Minibinder mutations against a GntR family transcriptional regulator

The binder covered a helical surface near the C-terminus of a GntR family transcriptional regulator from Clostridium pasteurianum, where hydrophobic side chains lie among polar and charged ones. All structures and binding effects described here were inferred by computation, and none was observed experimentally.

Target sequence: MLSFMIFDKSIPIYIQISEYIKSNIINGKLKSGEKLPSIRKLANELRVNINTVSRAYYELKLDEIIYVERKGLGYFVTSNNYIINKLKLDSLEKITEIFINNIINLRFSNDEIIYMVKQRMINNNSTIH

Starting binder, 63 residues: SLSEMSLKQLLEAVKDMSYDEAVKLTEEWVDAKLRANGVYSPEKREAAVAAVLANVDFLFKNR

A model of the two together, with the target as the first chain:
């Protein structure tokens, strides 16, 4: 999952860690209820300050994306499907806003985009979840 | 006005509607948004509607 990260210097490292964890929840690499690495273990693996990972986990906990299971047992991905689906919808909304802005500015072939979006909707409806 | 609504506001407005009502409002929102920006291409309208409806479909599937 987080074997080696190259951080963008223009963005605070704790934000990049939290966004990467959210991305892995959205794509299913981190499953509902799955235990996250300890703050110390992740800091060692990423070669970052413990406080940086602690802040990333704190932000994720504030948003209820992860939770603490009894003091000392660690951090876990939420089992609340409403929160997970909200993460997915927020991501889809952002991509869609970018797409609509690009359509307005005439940056894409109309016919190719229309066809690809329609094929994606059809395929999603036929896919077993 | 419709053209001033964000996509997030549109999705919030449709979450308690029937699917047919959500589709109708989506089309009206896209029409208002594109018209406000001088876009009248039927192909761009169809693409924008399809993209928004992907969000509506996900929202309705998971409510």
């Amino acid at each position: 999952m987080l074997s080696f990260m190259i951080f963008d210097k223009s963005i605070p490292i704790y934000i990049q860690i939290s966004e990467y964890i959210k991305s892995n929840i959205i794509n299913g690499k981190l499953k509902s209820g799955e235990k996250l690495p300890s703050i110390r273990k992740l800091a060692n693996e990423l070669r970052v300050n413990i406080n940086t990972v602690s802040r990333a986990y704190y932000e994720l906990k504030l948003d209820e994306i992860i939770y603490v299971e009894r003091k000392g047992l660690g951090y876990f991905v939420t089992s609340n499907n409403y929160i997970i689906n909200k993460l997915k919808l927020d991501s889809l909304e952002k991509i869609t806003e970018i797409f609509i802005n690009n359509i307005i500015n005439l940056r894409f072939s109309n016919d190719e985009i229309i066809y690809m979006v329609k094929q994606r909707m059809i395929n999603n409806n036929s896919t077993i979840h | 006005s419709l053209s001033e609504m964000s996509l997030k506001q549109l999705l919030e407005a449709v979450k308690d509607m029937s699917y047919d009502e959500a589709v109708k409002l989506t089309e009206e929102w896209v029409d208002a948004k594109l018209r406000a920006n001088g876009v009248y291409s039927p192909e761009k309208r169809e693409a924008a509607v399809a993209a928004v409806l992907a969000n509506v479909d996900f929202l309705f599937k998971n409510r």

At the start, binder helix 1 lay against target E93, T96 and E97, helix 2 met I100 and I104, and helix 3 ran from L106 to N85. Each mutant was compared with the baseline, the best design up to that point. All mutations are in the binder, and residues numbered above 63 are the target's.

1. A50Q/L59I strengthened predicted binding and became the baseline. In helix 3, L59 had only grazed target L89, whereas the β-branched isoleucine settled against it. Position 50 had no lasting target contact before or after. A closer hydrophobic fit is the likelier explanation, though the mutations were not separated.

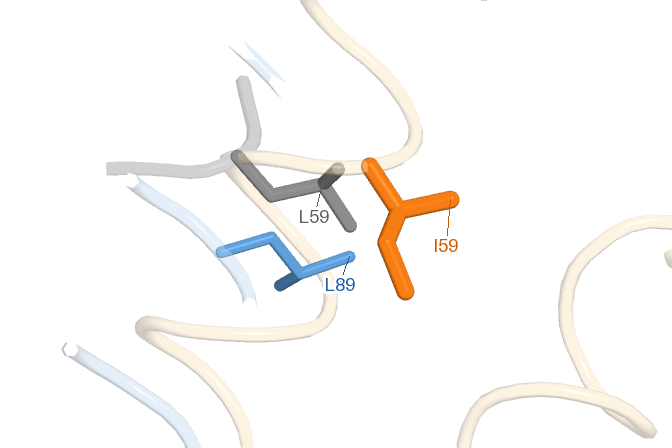
L59I near target L89, with the old side chain gray, the new one orange and the target blue. Here and below, any dashes link polar atoms that lie close in one sampled model; the description keeps to bonds found in a majority of the models.

2. L7A/E43M had a strongly negative predicted effect and was dropped. The model could no longer place the binder reliably. L7, in helix 1, had rested on target E93, T96 and E97, while E43 had no stable contact. Alanine probably left too little side chain to cover that patch, but M43 may have contributed.

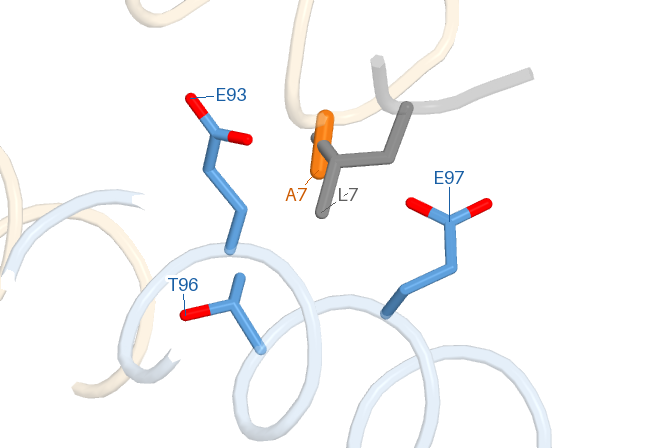
L7A beside target E93, T96 and E97.

3. L11N was predicted to improve binding and was carried forward. The helix 1 leucine had leaned on target E93, and asparagine hydrogen-bonded to it instead. An amide plausibly suits this acidic neighbor better than a hydrocarbon does. Elsewhere, binder V39 gained contact with target I104, and N55 lost its hydrogen bond to the E93 backbone.

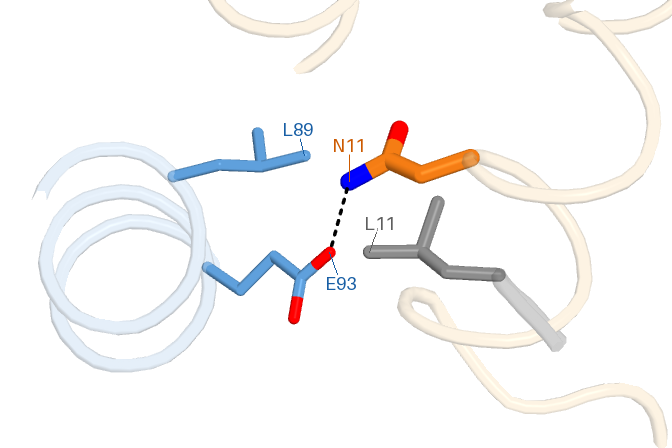
L11N with target L89 and E93.

4. V52N/F58R was far less likely to bind, by the model, and was discarded. In helix 3, V52 had brushed target T96 and I100, and F58 had covered N85, K88, L89 and L92. The mutant had no dependable bound arrangement. Both mutations put polar groups beside hydrophobic surface, and arginine brought positive charge near K88, so either could be responsible.

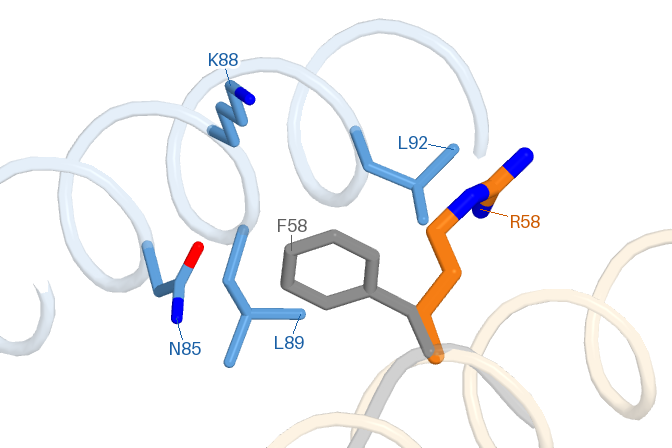
F58R overlaid on the baseline's pose, with target N85, K88, L89 and L92.

5. With D57Y/F58V, the modelled interaction got weaker, and the baseline stood. Y57 reached target I128, where aspartate had made no regular contact, and binder K44 gained a hydrogen bond to the L106 backbone. V58 touched L89, L92 and I128 but gave up N85 and K88. The additions may not have repaid the loss of coverage there.

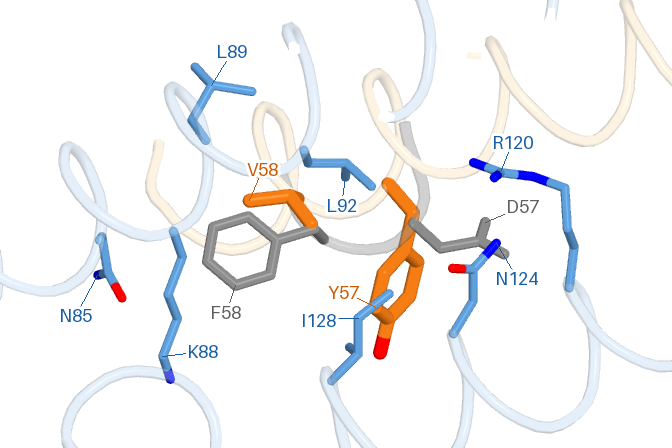
D57Y/F58V among target N85, K88, L89, L92, R120, N124 and I128.

6. K44M/A54G was predicted to impair binding and was not kept. In helix 3, methionine retained the lysine's contacts with target I103 and I113 but could not hydrogen-bond to the I103 backbone. Glycine removed a light touch on L92 and R120 and may have loosened the helix. Binder L34 also lost target I104, although N11 fitted closer to E93.

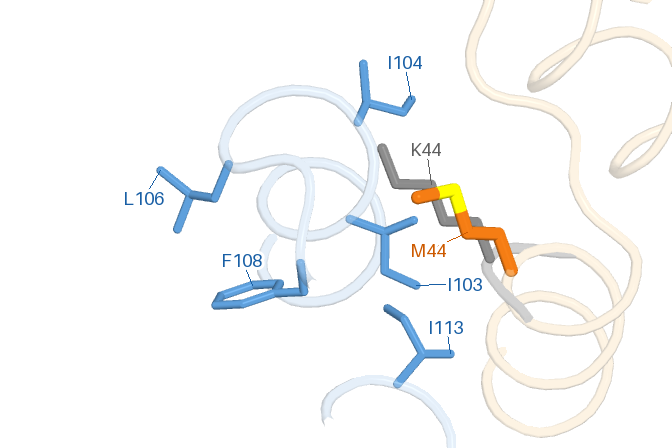
K44M with target I103, I104, L106, F108 and I113.

7. D16T/Q50L left predicted binding about the same, so the baseline was retained. Position 16, in helix 1, stayed clear of the target. Q50 by now lay against target V117 and had a backbone hydrogen bond with R120, whereas leucine contacted V117 and M121. Trading a polar interaction for a hydrophobic one may have roughly balanced out.

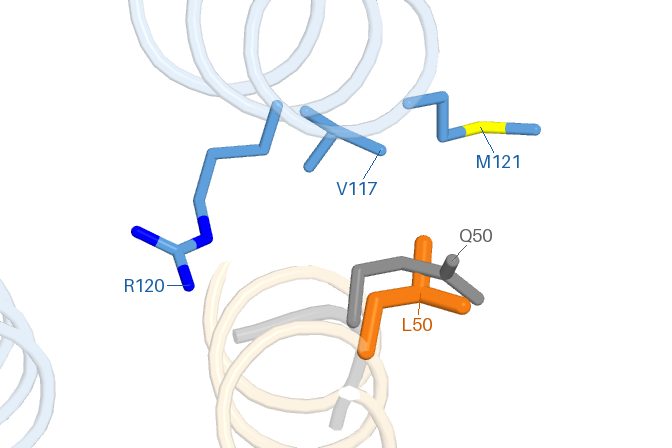
Q50L near target V117, R120 and M121.

8. For V39F/A51S, predicted binding was much weaker, and the mutant was set aside. Its position on the target became uncertain. V39, in a loop, had touched target I104, and A51, in helix 3, had sat against F99. Phenylalanine may have crowded the first site, or a hydroxyl may have been unwelcome at the second.

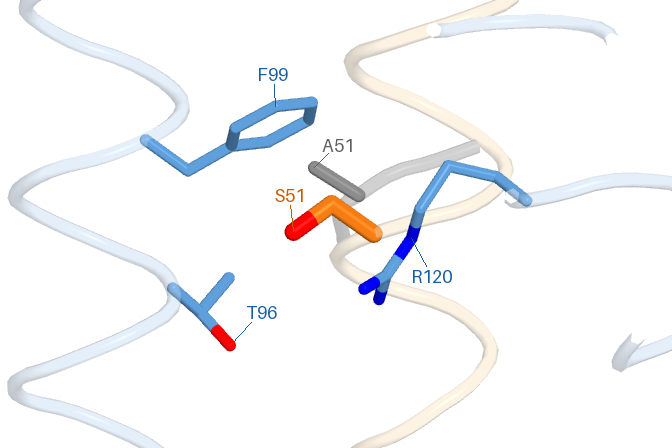
A51S with target T96, F99 and R120.

9. L7N/N55M was predicted to impair binding severely and was rejected. No convincing complex emerged. The mutations replaced the leucine covering target E93, T96 and E97, and the helix 3 asparagine that lay against L92 and hydrogen-bonded to T96. Methionine cannot donate such a bond, but either loss could have mattered.

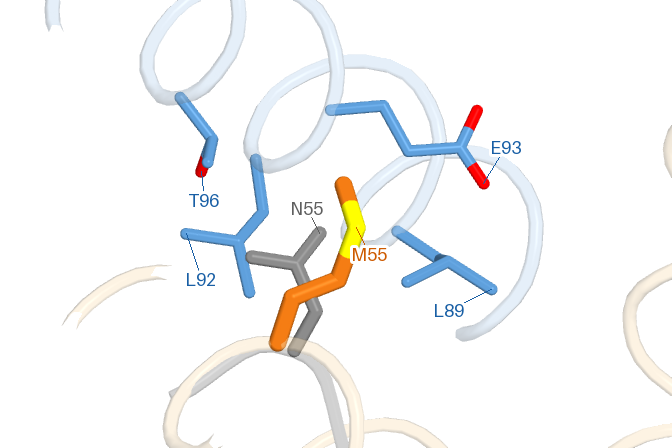
N55M superimposed on the baseline's pose, with target L89, L92, E93 and T96.

10. N55H alone made the modelled interaction far weaker and was also dropped. This one mutation was enough to leave the binder without a reliable placement. Histidine can form hydrogen bonds, so polarity seems insufficient here. The site between target L92 and T96 probably depends on asparagine's size and geometry.

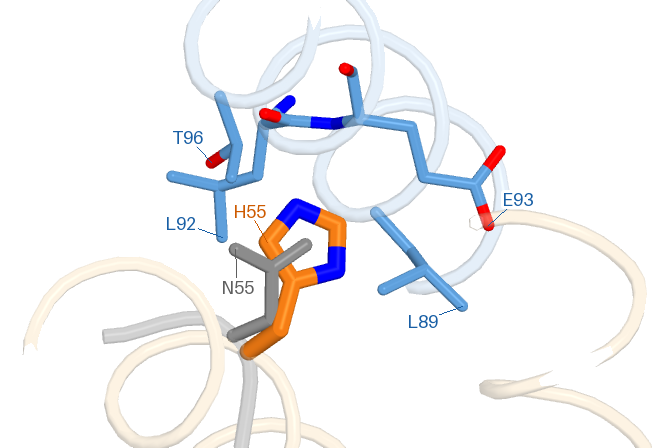
N55H among target L89, L92, E93 and T96.

11. The predicted effect of N11L/I59L was negative, and the baseline kept N11 and I59. Restoring both leucines removed the hydrogen bond from position 11 to target E93 and left only a glancing contact with L89. Binder L7 also lost E97, while N55 regained its bond to the E93 backbone. The result agreed with mutants 1 and 3.

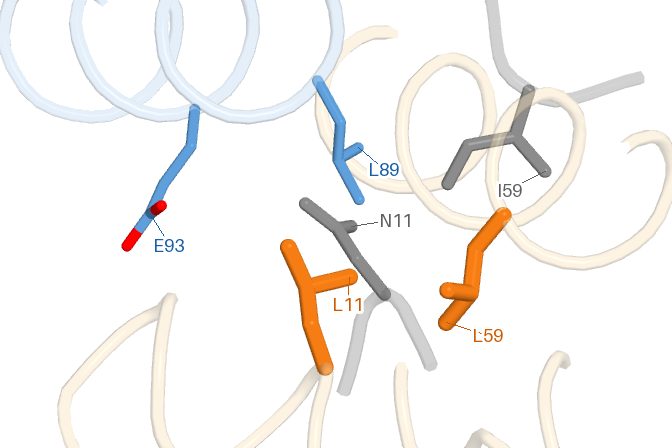
N11L/I59L beside target L89 and E93.

12. A48L/A54H was more likely to bind, by the model, and became the baseline. In helix 3, A48 had scarcely reached target F99 and I100, whereas leucine lay against both and I103, apparently filling spare hydrophobic space. H54 exchanged faint contacts with L92 and R120 for a firmer one with N124. Either mutation could have offset the accompanying losses: binder L34's contact with I104 and K44's hydrogen bond to the I103 backbone.

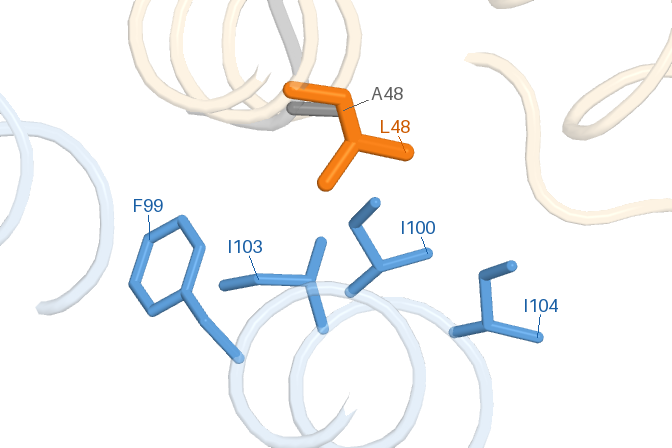
A48L facing target F99, I100, I103 and I104.

13. With L48N/N55S, predicted binding became much weaker, and neither mutation was kept. The model found no trustworthy way to seat the binder. Asparagine put an amide where leucine had met target F99, I100 and I103. Serine may have been too short to reproduce N55's contacts with L92 and T96, including the hydrogen bond.

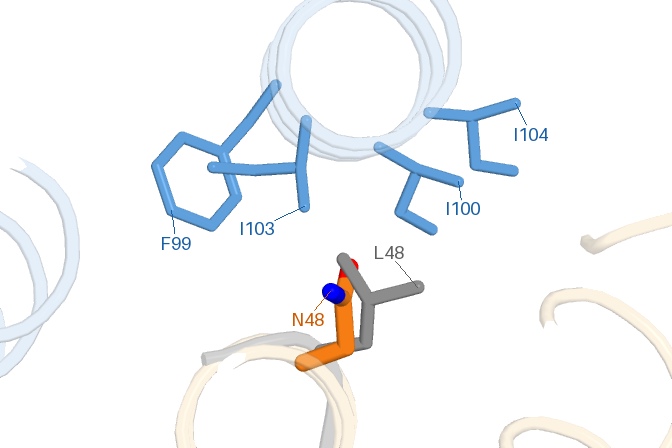
L48N laid onto the baseline's pose, with target F99, I100, I103 and I104.

14. N62Y made no appreciable difference to predicted binding and was not adopted. Near the end of helix 3, tyrosine touched only target N85, as asparagine had, so the larger ring found no new partner. Binder K8 lost salt bridges to target D90 and E93 without an evident net cost.

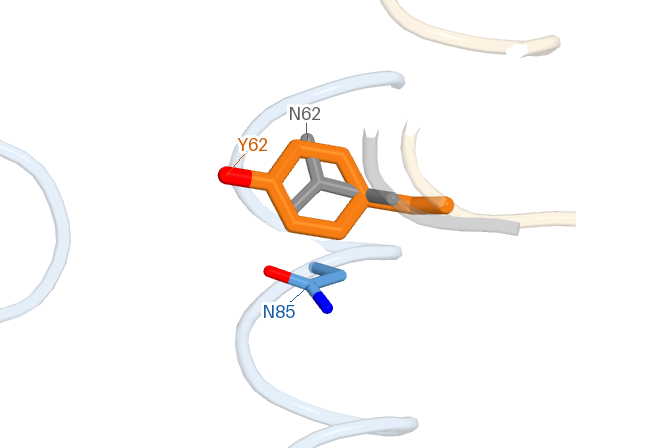
N62Y next to target N85.

15. L7K/H54Y had a large negative predicted effect and was discarded. The bound arrangement was left unresolved. Lysine might seem suited to target E93 and E97, yet this was the third replacement of L7 to accompany such a result, suggesting that leucine's nonpolar shape matters. Each came with a second mutation, however, and here tyrosine may have been too bulky where H54 had met N124.

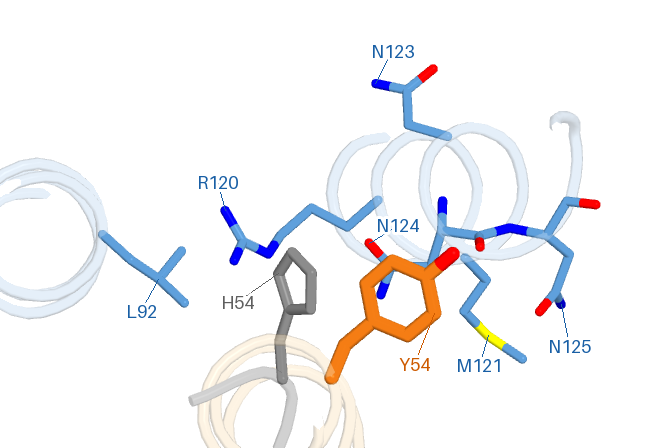
H54Y overlaid on the baseline's pose, with target L92, R120, M121, N123, N124 and N125.

16. E43Q/N62K left the modelled interaction essentially unchanged, and the baseline stayed. At the start of helix 3, E43 now lay against target N110, I113 and I114, and glutamine did likewise. K62 kept the contact with N85. Neither contact appeared to depend much on charge.

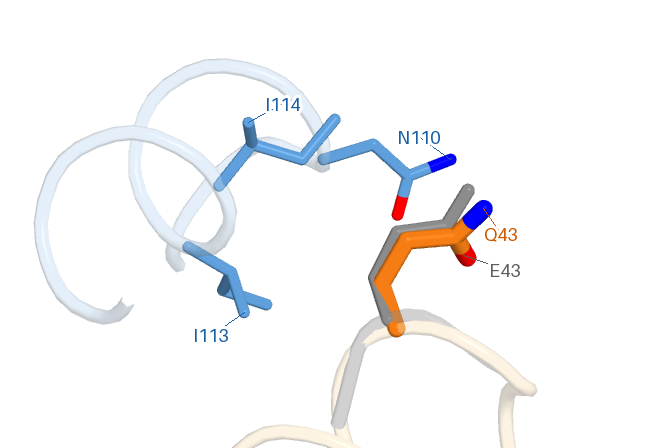
E43Q with target N110, I113 and I114.

17. N37Y/E46D was less likely to bind, by the model, and was not retained. In helix 2, tyrosine touched target I104 just as asparagine had. In helix 3, the shorter aspartate lost a marginal contact with V117. These small differences do not explain the outcome.

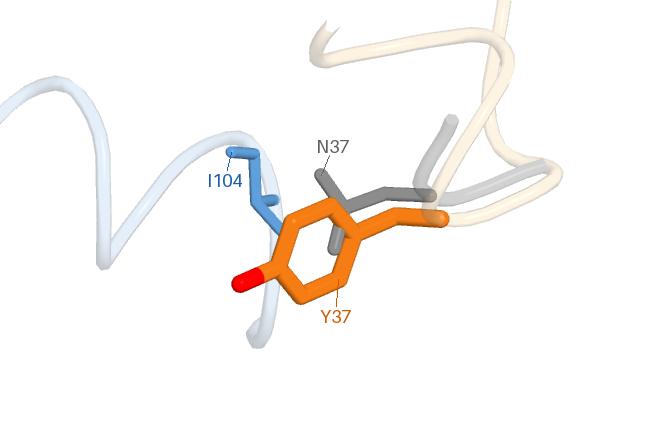
N37Y beside target I104.

18. F58M/N62Y was predicted to improve binding and was adopted. F58 had spanned target N85, K88, L89 and L92, but methionine touched only L92, while Y62 spread across the other three. Since N62Y alone had been neutral on this baseline, the flexible methionine probably made room for the ring. Binder L48 gained I104, and K8 lost its salt bridges to D90 and E93 while resting against E93.

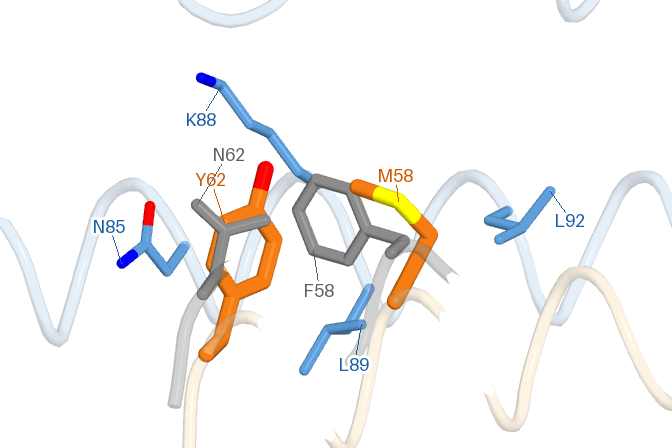
F58M/N62Y with target N85, K88, L89 and L92.

The best design overall was mutant 18, which carried L11N/A48L/A50Q/A54H/F58M/L59I/N62Y. Its predicted binding was far stronger than the starting design's, and its interface was modelled with confidence.

Final binder: SLSEMSLKQLNEAVKDMSYDEAVKLTEEWVDAKLRANGVYSPEKREALVQAVLHNVDMIFKYR

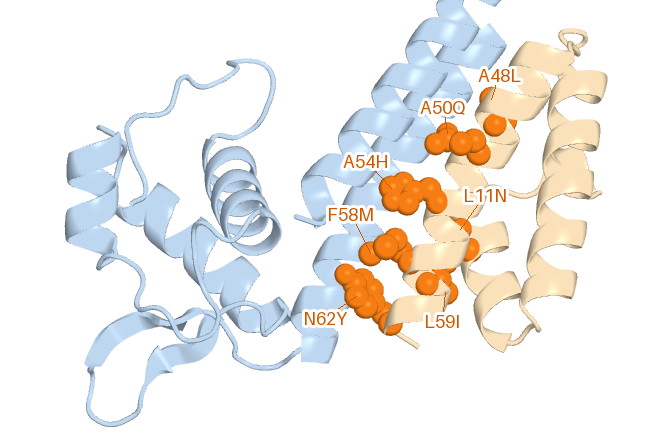
The final complex, with the target pale blue, the binder pale orange and side chains that differ from the start as orange spheres.

The predictions favored hydrophobic cover for target F99, I100, I103 and I104: leucine at binder position 48, alanines at 47 and 51, and W29 and V39 alongside. Toward target N85, K88, L89 and L92, they favored I59 and the pairing of flexible M58 with aromatic Y62. L7 covered target E93, T96, E97 and I100. The preferred polar contacts were hydrogen bonds from binder N11 to E93, N55 to T96 and H54 to N124. Evidence from single mutations was clearest for the two asparagines, whereas positions 43 and 50 appeared more tolerant.

By the model, the main thing to avoid is replacing N55. Replacing L7, adding polarity at 48, 51, 52 or 58, or adding bulk at 39 or beyond histidine at 54 also accompanied large predicted losses, though only in double mutants, which left the individual causes uncertain.